How can a nanobody grip a surface where charged side chains, greasy ones and exposed backbone lie close together? Polar groups give up water when they are buried and need new partners in return, while nonpolar groups need a close fit. That is the problem posed by this site on a TIGR00730 family Rossmann fold protein from Listeria. None of these binders has been made or assayed, and all structures and binding effects are computed predictions.

Target sequence: MMKVCVYCGSNPGNSPIYREQTKLLAKALSDKKCDLVYGGGRLGLMGTIANEMLFYKRSVTGVMPSGLFRSELLHHGLTELVEVSTIPERKSEMMRLSDAFIAMPGGYGTFEEISEVLSYAQLGLHQKPIAFFNVNGFYDGFLKWINACIENGFIPSGQDQLFILESDPKQLVEKLFTYQPPKKVNKWQELDSQKNESGA

Starting nanobody, the initial lead: EVQLVESGGGLVQAGGSLRLSCAASGFTVSSSEMTWYRQAPGKEREWVAAINPNGSTNYADSVKGRFTISRDNSKNTVYLQMNSLKPEDTAVYYCNVLLERPDGTEADYWGQGTQVTVSS

Predicted structure:
């Protein structure tokens, strides 16, 4: 049984497609008997995925900093609530509890969270699947940005294979189960080599 | 039109029991997470209990083992059975639901509240 961390925001977006596709993602996850780890909120796409997973009788774990948000913003129907002290602890605990990560369409917080997971994968700190749910092309710009990073030498060639970019929820979930991490590039070794060359 | 109407509050001796009701209209209680909150004088509103569409329930630590949330779908009503009542349970009790509107926005709906007073 796979625990999947879903990063999403409290906004439903400006079109019903985002909520509709979130429900289809929840069904795809449930059909594969996945359980949910998420931020614990009840609004927007956060509330949508939590409610759908509970409807399909999957376990839903929320991770929430105590005292940071009003009680009315917390989803109180969760299977488990993990309280932490800080936002960094929340991110760390969500990563620790989870076997795979999905970013829903969202804003700065969603992108920050999935980028940290991606950065840790690049450093070799984990080999867990990372996916972007590309509803209606939402993450096409992210792919362009990554390709620019590779072309200009800021990310090694092949590092765009650290993540899955998928618009179809069933295909996205299938790819989580078949994911093969790319060959690692040891960032610390690379930096040490550059330091030794300039010091010679 | 979405409405929530709480009833069943009153004055009760410590150790006693009360059953609160939340009659709902404009939506189906079995389709949404239904919650109870309470607010004591001079304090912030606090969560008490929740029931999911799938029937699972959750409780605040301060009421676990003493309070039971349930629903009767035929009456479109949610209940809070409160046993072994203590003076610190004295509060206005509110029923709450979060619903999606047709335009995709969300709205919290609250009842007017029902007063529970537990005398020592």
């Amino acid at each position: 049984m796979m625990k999947v961390c879903v990063y999403c925001g409290s906004n439903p977006g400006n079109s019903p497609i985002y909520r509709e596709q979130t429900k289809l993602l929840a069904k795809a996850l449930s059909d594969k008997k996945c359980d949910l780890v998420y931020g614990g909120g009840r609004l927007g796409l956060m509330g949508t995925i939590a409610n759908e997973m509970l409807f399909y009788k999957r376990s839903v774990t929320g991770v929430m900093p105590s005292g940071l948000f009003r009680s009315e913003l917390l989803h109180h129907g969760l299977t488990e609530l993990v309280e932490v002290s800080t936002i960094p602890e929340r991110k760390s605990e969500m990563m620790r509890l989870s076997d795979a990560f999905i970013a829903m369409p969202g804003g700065y917080g969603t992108f920050e969270e999935i980028s940290e997971v991606l950065s840790y994968a690049q450093l070799g700190l984990h080999q867990k699947p990372i996916a972007f749910f590309n509803v209606n092309g939402f993450y096409d710009g992210f792919l362009k940005w990554i390709n620019a990073c590779i072309e200009n030498g800021f990310i090694p060639s092949g590092q765009d294979q650290l993540f899955i970019l998928e618009s179809d929820p069933k295909q996205l979930v299938e790819k989580l189960f078949t994911y093969q991490p790319p060959k690692k590039v040891n960032k610390w070794q690379e930096l040490d080599s550059q330091k030794n060359e300039s010091g010679a | 039109e979405v409405q929530l109407v709480e009833s069943g509050g009153g004055l009760v001796q410590a150790g006693g029991s009360l059953r609160l009701s939340c009659a709902a209209s404009g939506f189906t209680v079995s389709s949404s997470e239904m919650t109870w909150y309470r607010q004591a004088p001079g304090k912030e509103r606090e969560w008490v209990a929740a029931i999911n569409p799938n029937g699972s329930t959750n409780y605040a630590d301060s009421v676990k083992g003493r309070f039971t949330i349930s629903r009767d779908n035929s009456k479109n009503t949610v209940y809070l059975q409160m046993n072994s009542l203590k003076p610190e349970d004295t509060a206005v009790y509110y029923c709450n639901v979060l619903l999606e509107r047709p335009d995709g926005t969300e709205a919290d709906y609250w009842g007017q509240g029902t007063q529970v007073t537990v005398s020592s």

Residues are numbered sequentially along each chain, not by an antibody scheme. Every substitution is in the binder, and each variant is built on and compared with the current lead.

What does E100S do in CDR3? Predicted affinity falls sharply. The binder's Glu100 lies against the target's helical Arg19 and forms a salt bridge with it. Serine is short and uncharged, so losing that pairing is a likely cause, although the variant has no reliable pose to inspect.

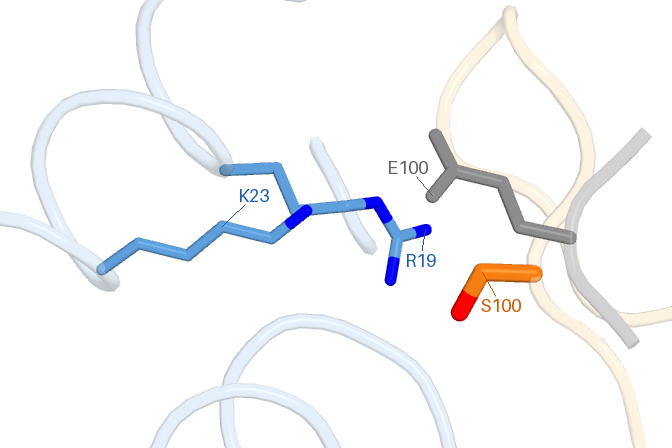
E100S laid onto the earlier pose beside target Arg19 and Lys23, with the old side chain gray, the new one orange and target residues blue. Here and below, any dashes link polar atoms that lie close in one sampled model; a bond that most other predictions lack is treated as absent in the text.

How does N54D/E100T fare? Predicted affinity falls. In CDR2, Asn54 hydrogen-bonds to the backbone of target Leu54, whereas Asp54 forms a salt bridge with target Lys57. Thr100 still rests on target Arg19 but has no charge to offer it. The new ion pair may not repay the lost one, though the two effects cannot be separated.

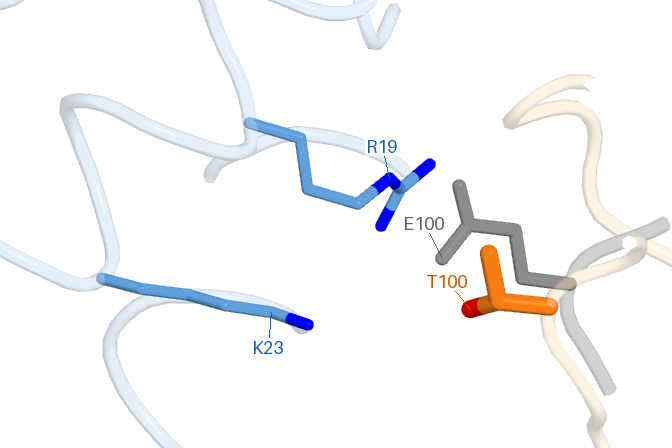
E100T with target Arg19 and Lys23.

What follows from N54A alone? Here predicted affinity falls, and the pose becomes uncertain. Alanine cannot make the side-chain hydrogen bond to the backbone of target Leu54, which may account for part of the cost.

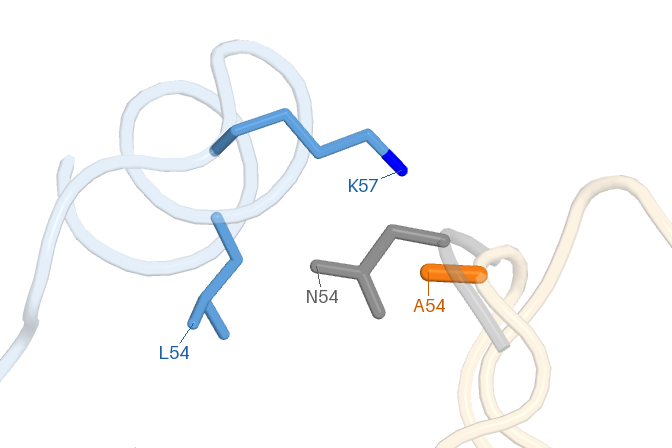
N54A with target Leu54 and Lys57.

What is the effect of N52Y in CDR2? It brings a steep fall in predicted affinity. Asn52 sits against Gly77 in a target loop and hydrogen-bonds to its backbone. No dependable pose emerges with tyrosine, whose large ring plausibly lacks room so close to the target's main chain.

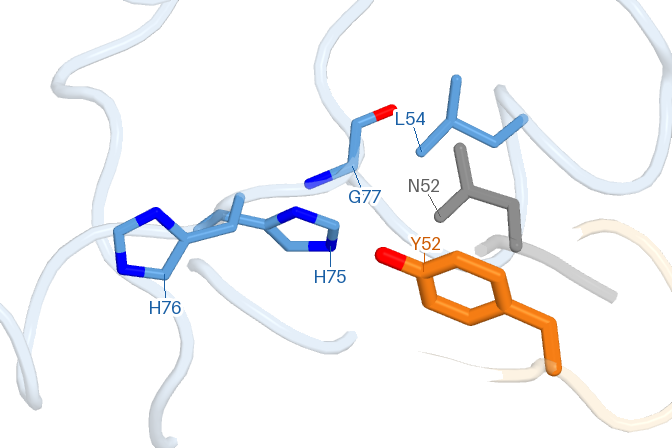
N52Y with target Leu54, His75, His76 and Gly77.

Where does N54S/G104R leave the binder? Predicted affinity falls a long way, with no convincing pose. Serine shortens the residue that reached the backbone of target Leu54. In CDR3, Gly104 hydrogen-bonds through its own backbone to target Arg19, and arginine would bring bulk and a like charge into that neighborhood. Either substitution, or both, could be responsible.

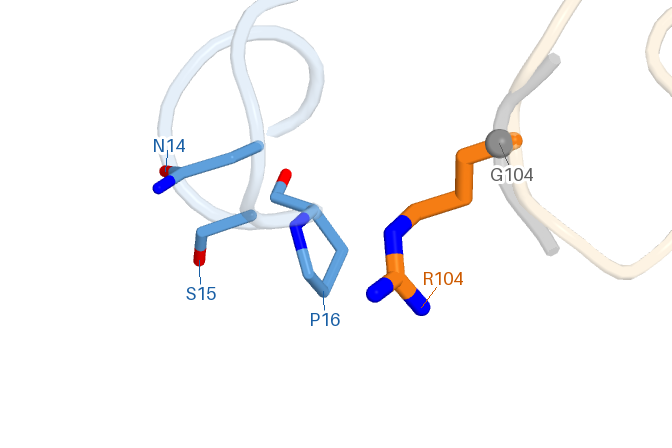
G104R laid onto the earlier pose near target Asn14, Ser15 and Pro16.

What comes of T105S/E106D in CDR3? Predicted affinity rises, and this variant becomes the current lead. Like the glutamate before it, Asp106 pairs with target Arg19, lies against Leu43 and hydrogen-bonds to the Gly44 backbone. Ser105 grazes target Pro12 and Arg19, where threonine had no consistent contact, and the binder's Asn54 loses its hydrogen bond. These contacts do not explain the gain, and neither substitution can be credited alone.

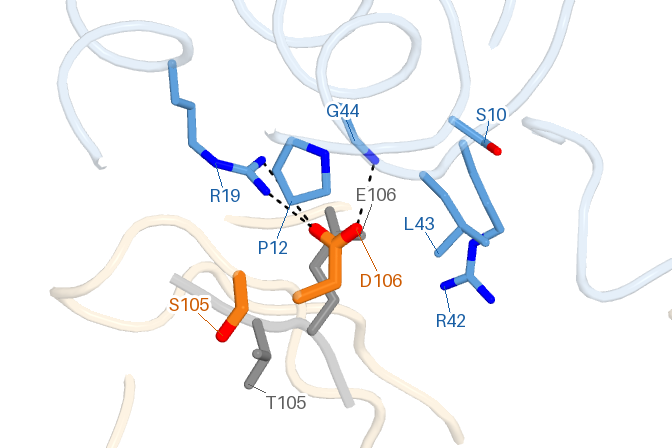
T105S/E106D with target Pro12, Arg19, Arg42, Leu43 and Gly44.

How does the complex respond to L98Y in CDR3? Predicted affinity falls heavily. Leu98 nestles against Arg42 and Leu43 in a target loop, a natural setting for a compact aliphatic side chain. The longer, rigid tyrosine may overfill that space, but its pose is too uncertain to confirm a clash.

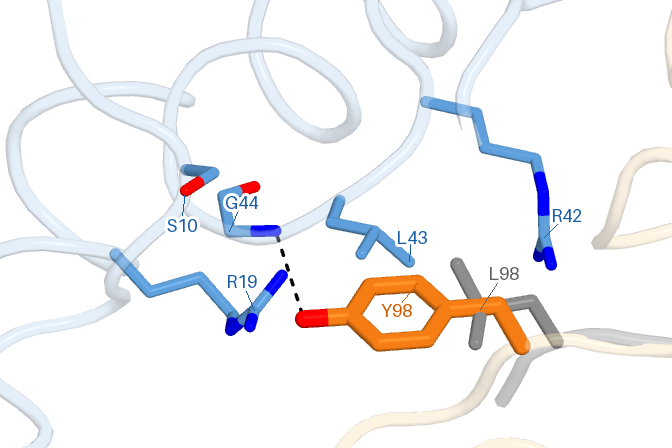
L98Y with target Arg19, Arg42, Leu43 and Gly44.

What happens with N52I? Predicted affinity rises, making this the current lead. Ile52 gives up asparagine's hydrogen bond to target Gly77 and leans on the helical Leu54 instead. The binder's Asn54 regains its bond to that leucine's backbone and touches target Lys57, while Glu33 loses its bond to Gly77. Together with the tyrosine result, this suggests a spot suited to a nonpolar side chain of moderate size.

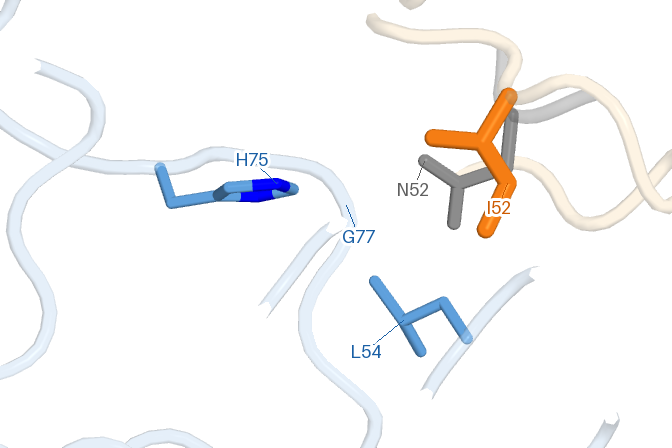
N52I with target Leu54, His75 and Gly77.

What does D106H change? There is a large fall in predicted affinity. His106 touches target Leu43 and Gly44 and keeps the hydrogen bond to the Gly44 backbone, but the salt bridge to Arg19 is gone. The binder's Gly104 also lets go of Arg19, and Glu100 loses a salt bridge that the lead makes with target Lys23. New bonds to target Arg42 and Thr48 do not compensate, suggesting that the acid at 106 helps organize its neighbors.

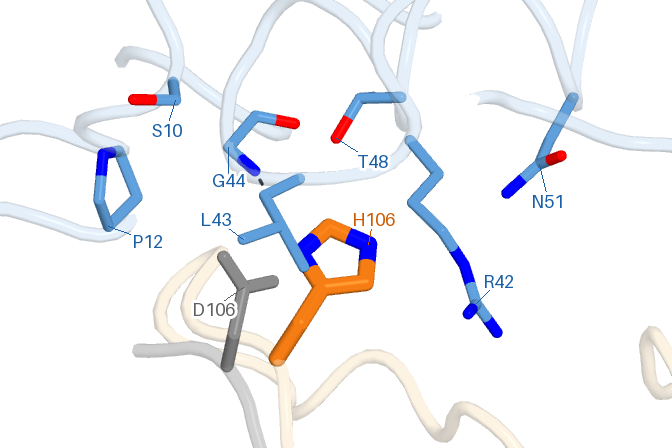
D106H with target Arg42, Leu43, Gly44 and Thr48.

How does E33L play out in CDR1? Predicted affinity rises, and the variant takes over as the current lead. Glu33 hydrogen-bonded to the backbone of target His76, whereas Leu33 rests against His75. Framework Arg45 gains a backbone hydrogen bond to target Ser71, though Asn54 loses its contacts and Asp106 slips off target Leu43. One reading is that a carboxylate here costs more to strip of water than its bond returns.

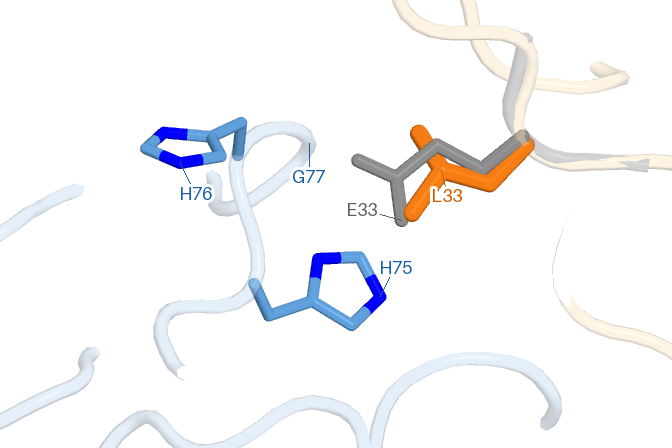
E33L with target His75, His76 and Gly77.

What about L33M/S105N? Predicted affinity holds about level, so the lead stays. Met33 reaches target His76 as well as His75, and Asn105 brushes target Pro12 and Arg19 much as serine did. The binder regains Asn54's hydrogen bond and Asp106's packing, but Arg45 and Trp47 lose their backbone bonds to target Ser71. The exchanges appear to cancel.

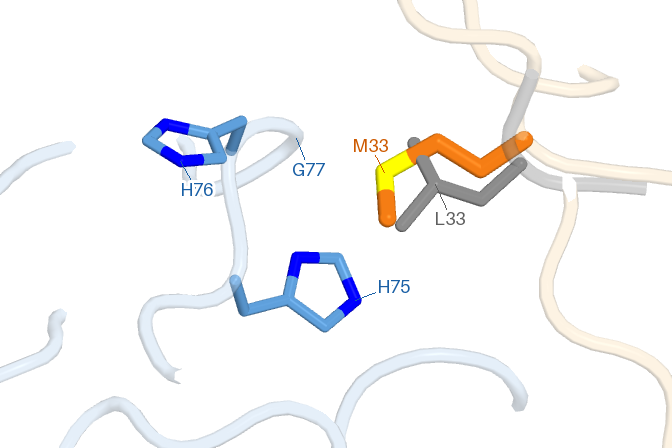
L33M with target His75, His76 and Gly77.

What results from L33H? Predicted affinity is essentially unchanged, and leucine is retained. His33 trades the contact with target His75 for packing and a hydrogen bond with target Asn51. Since a polar ring does as well as leucine, the earlier gain may owe more to removing the acid than to adding a greasy group.

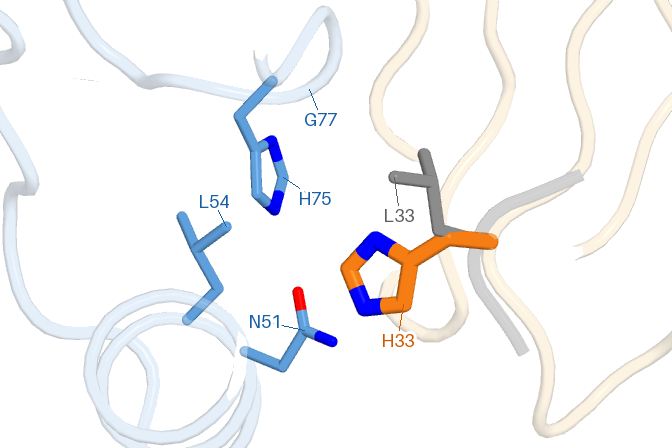
L33H with target Asn51, Leu54, His75 and Gly77.

How does D108W in CDR3 compare? Predicted affinity stays about the same, and the substitution is not kept. Asp108 forms a salt bridge with target Arg42, while tryptophan spreads over Arg42, Leu43 and Glu72. The binder's Tyr37 gains a hydrogen bond to Arg42 and Asp106 returns to Leu43, but the framework bonds to target Ser71 and Arg45's contact with Glu72 disappear. Broader packing seems to offset these losses and no more.

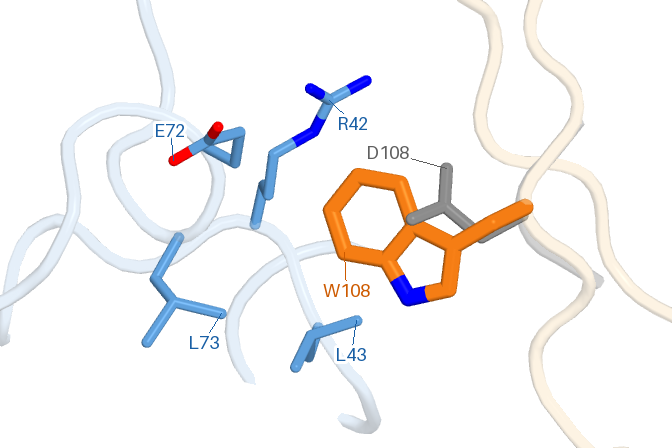
D108W with target Arg42, Leu43, Glu72 and Leu73.

What does P102T do in CDR3? It leaves predicted affinity much as it was, and the lead stands. Proline and threonine both only skim target Pro16, so this position probably contributes little to the interface.

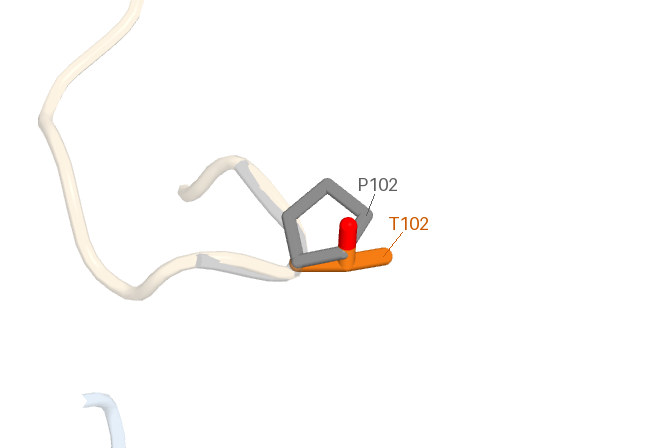
P102T, with no target residue close enough to be drawn.

What is the outcome of D106G? Predicted affinity falls sharply. Without a side chain, position 106 loses both its salt bridge to target Arg19 and its hydrogen bond to the Gly44 backbone. The binder's Gly104 and Arg45 also lose their backbone bonds, although Glu100 gains a hydrogen bond to target Thr48. Glycine may loosen the loop, but what it shares with histidine is the missing negative charge, the likelier common cause.

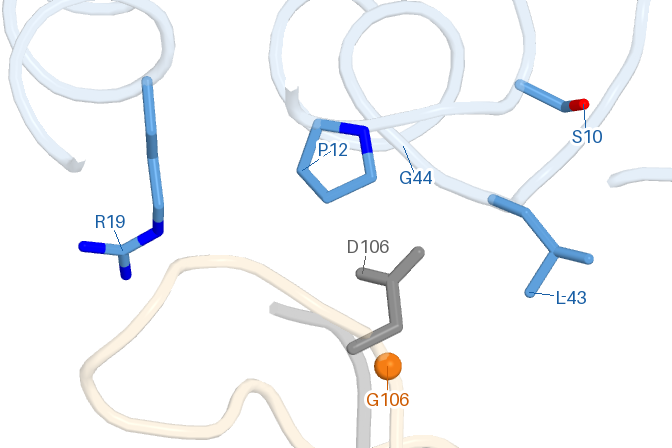
D106G with target Arg19, Leu43 and Gly44.

How does D108N turn out? Predicted affinity hardly moves, and aspartate remains. The neutral amide makes only glancing contact with target Arg42, and the binder's Arg45 loses its bond to target Ser71. As with tryptophan, the salt bridge at 108 appears dispensable.

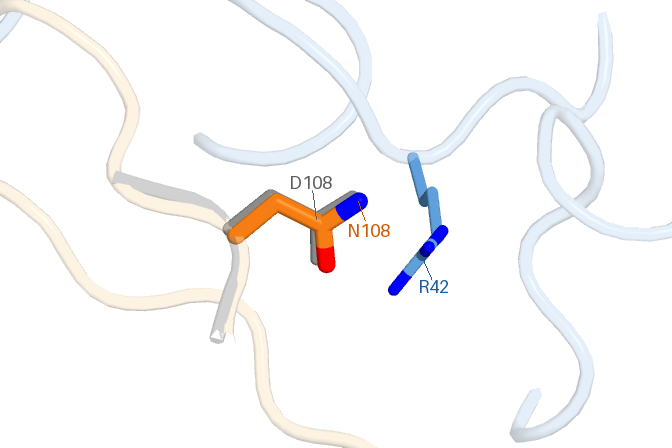
D108N with target Arg42.

The best design overall carries E33L/N52I/T105S/E106D. Its predicted affinity is far above that of the start, and its interface is modelled with confidence.

Final sequence: EVQLVESGGGLVQAGGSLRLSCAASGFTVSSSLMTWYRQAPGKEREWVAAIIPNGSTNYADSVKGRFTISRDNSKNTVYLQMNSLKPEDTAVYYCNVLLERPDGSDADYWGQGTQVTVSS

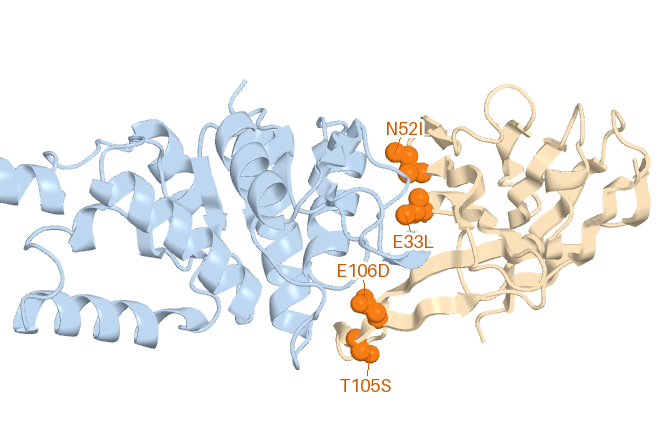
The whole final complex, with the target pale blue, the binder pale orange and side chains that differ from the start as orange spheres.

What, then, does this target want from a binder? The predictions favor acids at CDR3 positions 100 and 106, both facing target Arg19, with Glu100 also reaching Lys23 and Asp106 the Gly44 backbone. They favor keeping Gly104 alongside, Leu98 against target Arg42 and Leu43, and a medium-sized nonpolar residue such as Ile52 against target Leu54 and Gly77. At 33, uncharged leucine, histidine and apparently methionine all serve, while 102, 105 and 108 tolerate the changes tried. The binder's Ala50 and Asn58 meet the target's His76 loop, and framework Tyr37, Arg45, Trp47 and Trp110 cover Ser71, Glu72 and His76, although none of these was varied. Asn54 is safest left alone, even though its hydrogen bond comes and goes. The predictions weigh against tyrosine at 52 or 98, glutamate at 33, and removing either acid that faces Arg19.